A tyrosine on a helix, one turn beyond a proline, is the landmark of this site on the thiosulfate sulfurtransferase GlpE from Alteromonadaceae. The binder is a 93-residue miniprotein. All structures and binding outcomes here come from computation rather than experiment.

Target sequence: MTQFQHIDVEQTKKMVETQTAVVVDIRDEASFCAGHIPGSLHFHNRSMQDFLQEYDEDMPLIVTCYHGISSQPAAQYFTEQGYTTVYSMDGGFTHWQTMYPEMVAQGE

Starting binder sequence: NKIPEKHKKMVELFKQLMHYQADQFPKLRKEILEALKLIIEGFERGGSAEALFIINILLDQDDEEKLEKVVKKILEGFEKGMSLEQVAEFAQQ

Modelled complex:
């Protein structure tokens, strides 16, 4: 069984810009709509089955929360579902917004 | 009714993180560890995604006042017999 990896906001930005990973945002809907990394998928507990059917296990995932703490067990969960490359973003969206305020999308 | 082998690493990780949170907020330690116990029990009954979601809500709290509100709502939800999914929704209200 593999384990998730850590990634920082700088490396995340590079992967987002090159479209080499999908950002999975696990925050609540209000926080997501208020601001998220552009192109992020809003993950909800009820959508796991749909997510597994929709996204290939070879797709690299970057799991993002508020502060980079809760994204760790969430990233491990995706790894245990069979995803081969899963990252937890250190610092979370809070750090992303501080570093790249111009790279924040709003809305659903 | 037991934690699947593939999820043992995830469960150990959120146990470690929740104990760390309890150490950071000693006034709420009893409530945090009670919530952890109840969430693990729900996980053992097959609610792995729902249990993870509740853990995520708790771990995202870095302010004692906010954490107190959330953890007490989680405990209230369990006391009222709510499912893991219901507890997760209740805790965000």
């Amino acid at each position: 069984m593999t384990q998730f990896q850590h990634i920082d906001v700088e490396q995340t930005k590079k992967m987002v810009e090159t479209q080499t990973a999908v950002v999975v945002d696990i925050r609540d809907e209000a926080s997501f709509c208020a601001g998220h990394i552009p192109g992020s998928l809003h993950f909800h507990n009820r959508s796991m089955q749909d997510f597994l059917q929709e996204y290939d296990e070879d797709m690299p995932l970057i799991v993002t929360c508020y502060h980079g703490i809760s994204s760790q067990p969430a990233a491990q969960y995706f790894t245990e579902q069979g995803y081969t490359t899963v990252y937890s973003m250190d610092g979370g969206f809070t750090h992303w917004q501080t570093m790249y305020p111009e790279m924040v999308a709003q809305g659903e | 009714n037991k934690i699947p082998e593939k999820h043992k690493k995830m469960v150990e990780l959120f146990k470690q993180l929740m104990h760390y949170q309890a150490d950071q907020f000693p006034k709420l330690r009893k409530e945090i560890l009670e919530a952890l116990k109840l969430i693990i029990e729900g996980f053992e009954r097959g609610g792995s995604a729902e249990a993870l979601f509740i853990i995520n809500i708790l771990l995202d709290q870095d302010d004692e006042e906010k954490l107190e509100k959330v953890v007490k709502k989680i405990l209230e939800g369990f006391e009222k017999g709510m499912s893991l999914e219901q507890v997760a929704e209740f805790a965000q209200q």

The landmark is the target's Tyr77, which shares its helix with Ile69, Ser70, Pro73 and Glu80. The binder lays its first and third helices against this stretch, while a loop reaches the target's Tyr66 and His67. Each candidate makes one replacement in the binder and is compared with the best design so far, initially the starting one.

The first candidate, Lys6Ser, is computed to be unfavorable. This lysine on the first helix only brushes the target's Glu80 and Gln81, yet with serine the binder cannot be placed reliably. A positive charge near Glu80 may help, though such light contact explains little.

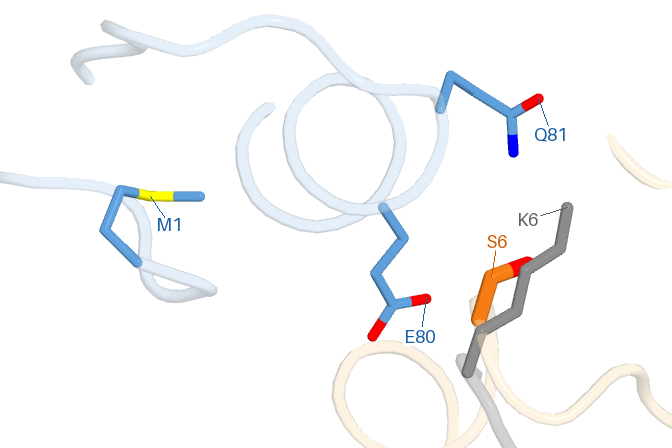
Lys6Ser near the target's Glu80 and Gln81, with the old side chain in gray, the new one in orange and target residues in blue. Only one of the repeated predictions is pictured each time, with dashes for its possible hydrogen bonds; the text goes by what most predictions agree on, which may be fewer bonds.

Leu59Gln, on the third helix, is predicted to be severely damaging. The leucine rests on the target's Ile69 and Ser70, and the glutamine variant has no dependable binding mode. A polar amide is probably a poor partner for the isoleucine.

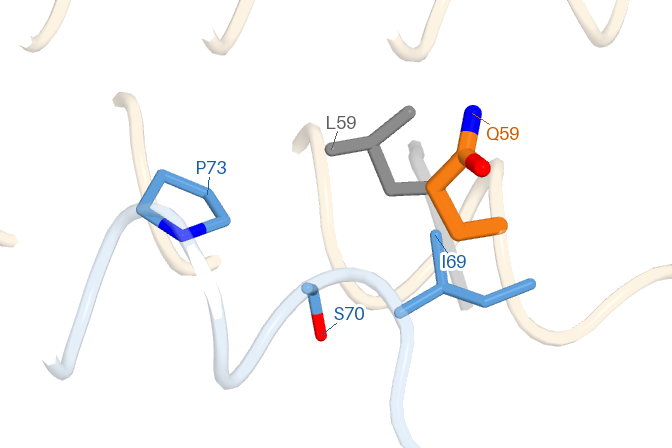
Leu59Gln beside the target's Ile69, Ser70 and Pro73.

Leu52Gln is expected to reduce affinity sharply. Also on the third helix, this leucine covers the target's Pro73, Ala74 and Tyr77, a largely nonpolar patch. Glutamine would find little there to hydrogen-bond with, and no convincing complex emerges.

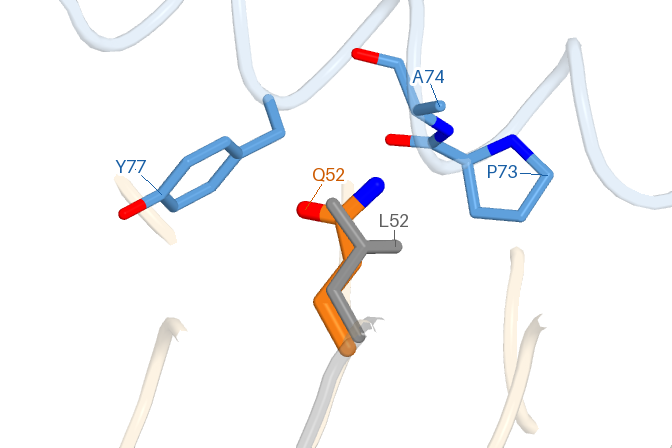
Leu52Gln with the target's Pro73, Ala74 and Tyr77.

Leu59Met is computed to be unfavorable, though less so than glutamine at that position. Methionine keeps a nonpolar side chain available for the target's Ile69 and Ser70, but the binder's placement is again uncertain. Leucine's compact, branched shape seems to matter along with its hydrophobicity.

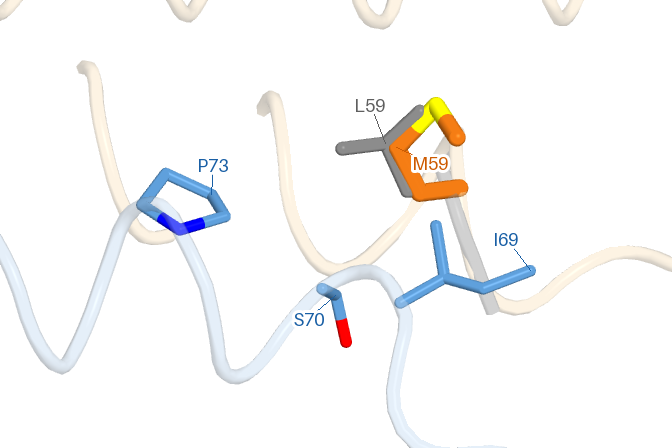
Leu59Met next to the target's Ile69, Ser70 and Pro73.

For Leu52Glu, the predicted effect is very damaging. Leucine's packing against the target's Pro73, Ala74 and Tyr77 gives way to an unresolved binding mode, plausibly because a carboxylate is costly to strip of water there.

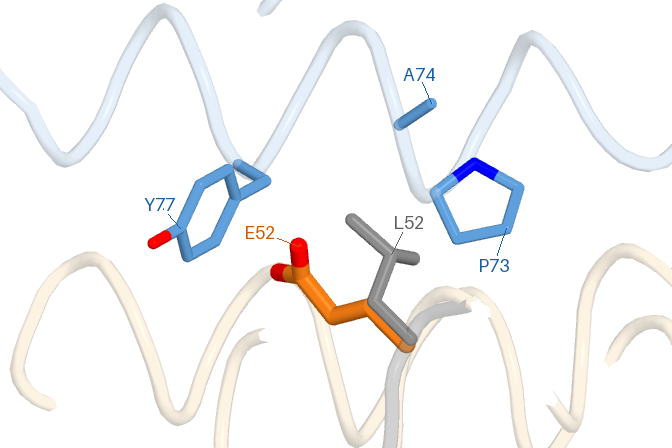
Leu52Glu, overlaid on the earlier design's pose, with the target's Pro73, Ala74 and Tyr77.

Phe53Ser is predicted to be tolerated, with no real gain. The ring on the third helix touches the target's Asn45, whereas serine makes no lasting contact. Elsewhere, the binder's His7 lets go of the target's Tyr77 and Glu80, and Met10 loses its backbone hydrogen bond to Glu80. New packing by Lys6 and Met10 on Glu80, and by Leu17 on Gln72, may compensate. Phenylalanine stays.

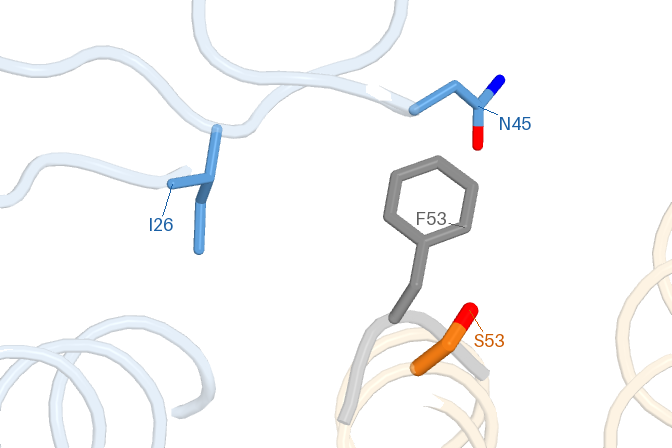
Phe53Ser near the target's Ile26 and Asn45.

Leu52Lys is computed to be strongly unfavorable. The leucine's seat on the target's Pro73, Ala74 and Tyr77 is again given up without a credible alternative. With an amide, an acid and a base all faring badly, the likely requirement in this arrangement is a nonpolar side chain.

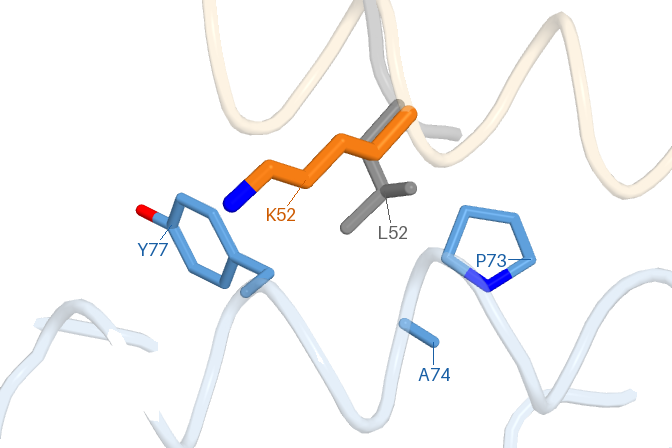
Leu52Lys, superimposed on the earlier design's pose, with the target's Pro73, Ala74 and Tyr77.

Gln92Lys, on the fifth helix, is expected to enhance affinity greatly and becomes the best design so far. The glutamine grazes the target's Asp28 and the lysine merely grazes Asn45, so local contacts do not account for the gain. The whole binder shifts, however. Its Leu13 gains the target's Gln76, Leu17 trades Pro73 for Ser70, and Tyr20 reaches Ile69, while His7 leaves Tyr77 and Met10 loses its backbone hydrogen bond to Glu80. The benefit may lie in this new seating, on which the following candidates build.

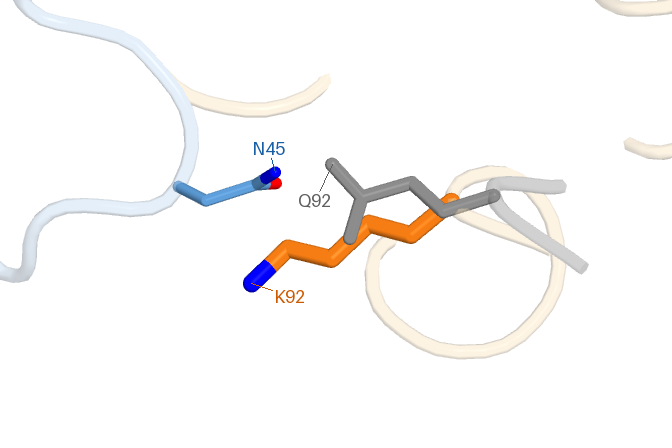
Gln92Lys near the target's Asn45, with the old binder laid onto the new pose.

Leu13Met is predicted to be highly damaging. From the first helix, leucine fits against the target's Phe4, Gln72, Pro73 and Gln76, and methionine keeps all but Gln76. That seems a small loss for so large an effect, and the cost of ordering a more flexible side chain may add to it.

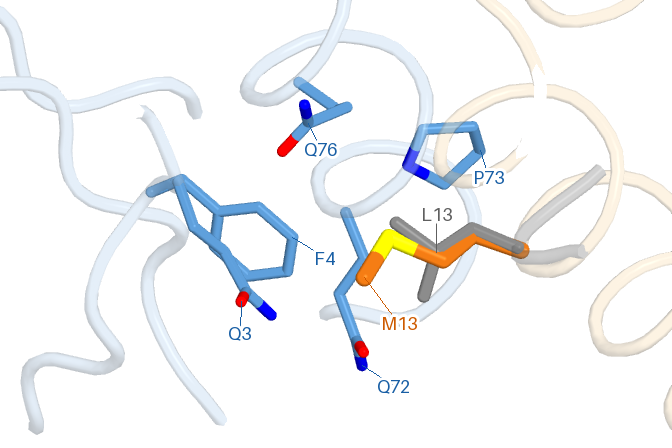
Leu13Met among the target's Gln3, Phe4, Gln72, Pro73 and Gln76.

With Met10Pro, affinity is expected to fall steeply. Methionine lies on the target's Gln76 and Tyr77, while proline only skims Pro73, Gln76 and Glu80. The binder moves, and its His7 loses the hydrogen bond to Glu80. Proline offers less reach and, lacking a backbone NH, probably disturbs the first helix too.

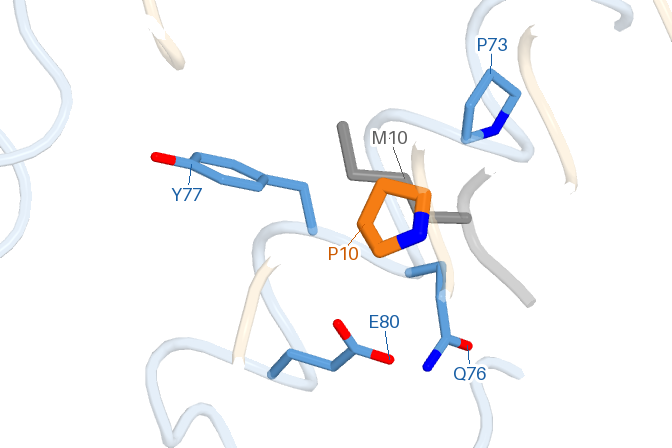
Met10Pro facing the target's Pro73, Gln76, Tyr77 and Glu80.

Lys6Asn is computed to be very unfavorable, even though asparagine sits against the target's Glu80 more closely than lysine does. The binder slides so that its Phe14, Leu17 and Leu52 meet the target's Pro73, while Lys9 leaves Gln76 and Leu17 leaves Ile69 and Ser70. Together with the serine result, this suggests that lysine's charge or helix preference counts for more than its direct contact.

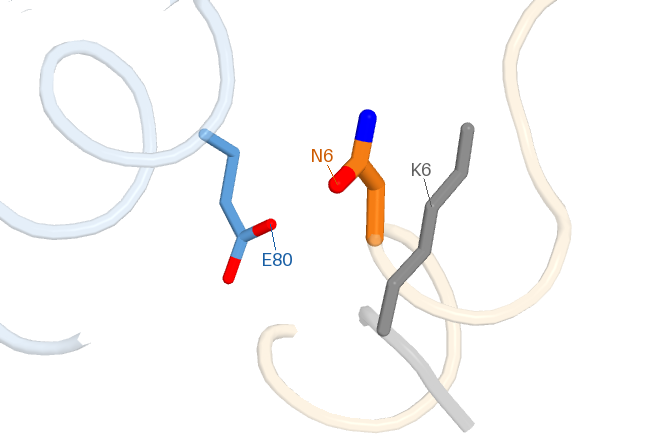
Lys6Asn beside the target's Glu80.

Asp60Asn is predicted to be deeply damaging. This loop aspartate lies against the target's Tyr66 and Ser70 and hydrogen-bonds to the serine. Asparagine is nearly the same shape, yet yields no trustworthy complex, which points to a need for the carboxylate, a stronger hydrogen-bond acceptor.

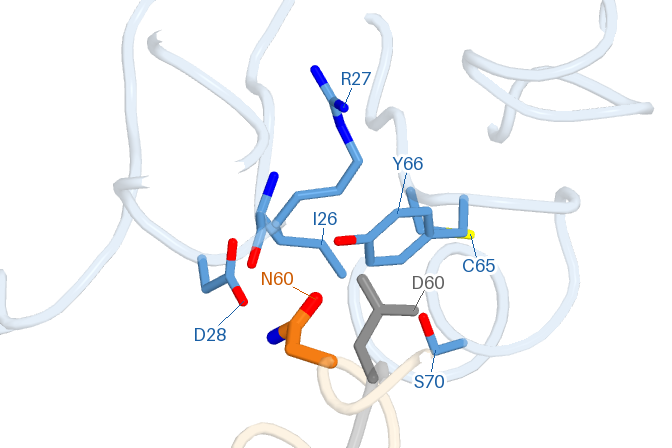
Asp60Asn, laid onto the earlier design's pose, with target residues including Arg27, Cys65, Tyr66 and Ser70.

Ala49Gly is expected to reduce affinity substantially. Alanine presses its methyl group from the third helix onto the target's Tyr77, whereas glycine makes only glancing contact with Phe43, Met48 and Tyr77. The binder shifts, regaining starting contacts through His7 and Met10 but surrendering those that Leu13, Leu17 and Tyr20 acquired with Gln92Lys. Glycine probably both leaves a gap and loosens the helix.

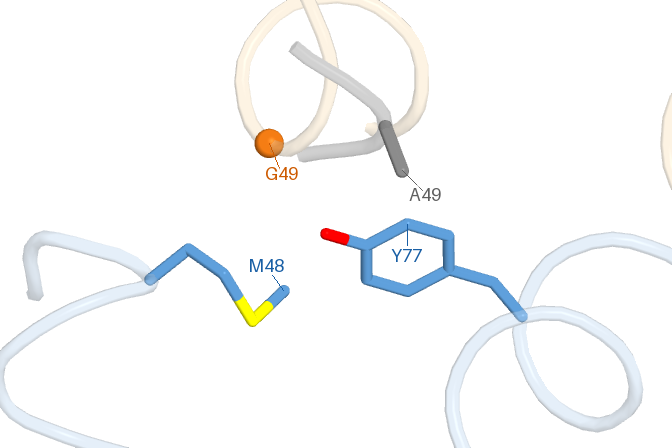
Ala49Gly near the target's Met48 and Tyr77, with the old binder placed on the new pose.

Leu17Phe is predicted to be advantageous and is carried forward as the best design so far. Both side chains reach from the first helix to the target's Ile69 and Ser70, but the broader ring may cover them better. Further along that helix, the binder's Lys9 picks up the target's Gln3, and Met10 picks up Pro73.

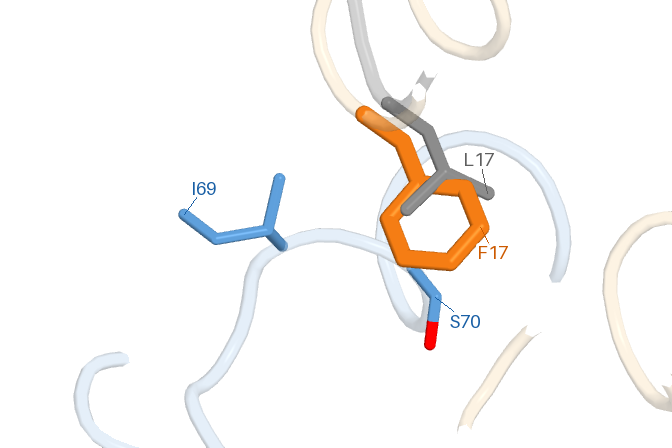
Leu17Phe against the target's Ile69 and Ser70.

Ala49Ile is computed to be neutral, so alanine is kept. Isoleucine contacts the target's Tyr77 just as alanine does, while the binder's Lys9 loses Gln3. Given the glycine result, this position seems to need a side chain, with a methyl group being enough.

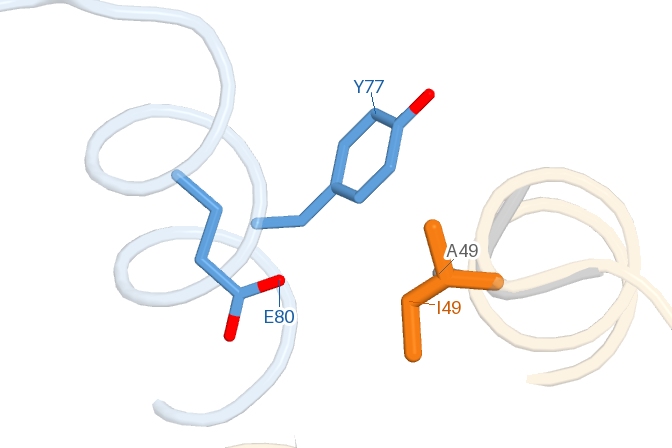
Ala49Ile with the target's Tyr77 and Glu80.

Met10Phe is predicted to be tolerated without improvement, and methionine remains. The ring keeps the target's Pro73 and Tyr77 but drops Gln76, and the binder's Lys9 and Ile57 lose Gln3 and Ile26, respectively. Unlike proline, another large, helix-compatible hydrophobic residue apparently serves here.

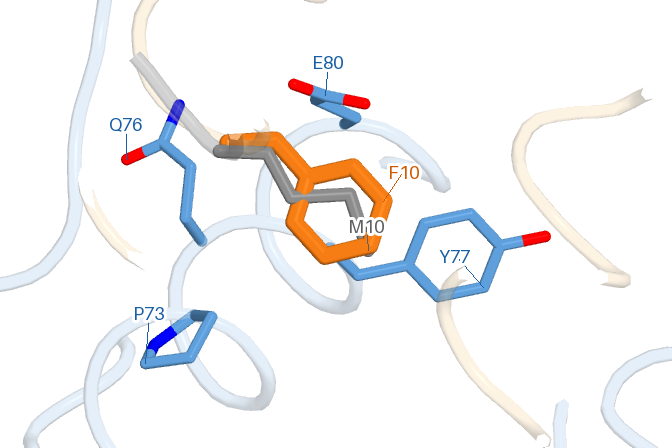
Met10Phe alongside the target's Pro73, Gln76, Tyr77 and Glu80.

The best design overall carries Gln92Lys and Leu17Phe. Its interface is modelled with confidence, and it is computed to be far more favorable than the start.

Final binder sequence: NKIPEKHKKMVELFKQFMHYQADQFPKLRKEILEALKLIIEGFERGGSAEALFIINILLDQDDEEKLEKVVKKILEGFEKGMSLEQVAEFAKQ

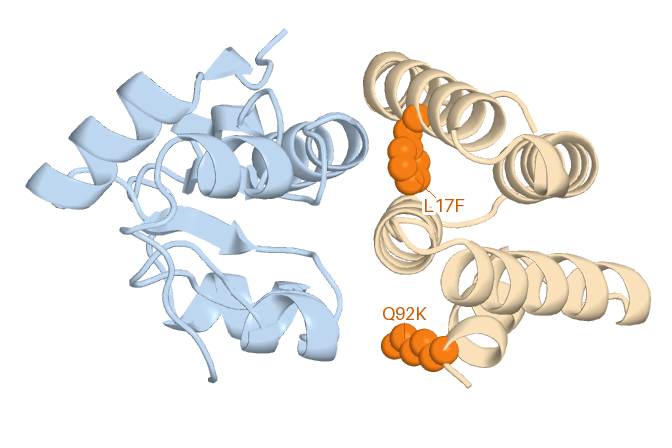
The whole final complex, with the target in pale blue, the binder in pale orange and the side chains that differ from the start as orange spheres.

For this target, the predictions favor nonpolar cover along the helix from Ile69 to Tyr77. On the binder's first helix, that means methionine or phenylalanine at position 10 over Pro73 and Tyr77, leucine at 13 by Phe4 and Gln72, and phenylalanine at 17 on Ile69 and Ser70. On the third helix, alanine or isoleucine at 49 suits Tyr77.

Leucines at binder positions 52 and 59 are favored in the starting arrangement, although neither is among the main final contacts. Conversely, the binder's Phe53, dispensable at first, ends up against the target's Phe43, Met48, Ala74, Tyr77 and Phe78, so its early tolerance of serine may no longer hold.

Around this core, the predictions favor aspartate at binder position 60 for the target's Ser70, and lysines at 6 and 92 despite their faint contacts. The final model also has hydrogen bonds from the binder's His7 and Asn56 to the target's Glu80 and Ser70 backbone, respectively, and a salt bridge from the binder's Lys66 to the target's Asp28, none of them tested by replacement. The predictions argue against polar or charged residues on the nonpolar patch, methionine in place of the leucines at 13 and 59, proline at 10, glycine at 49, and removing the charge at 6 or 60.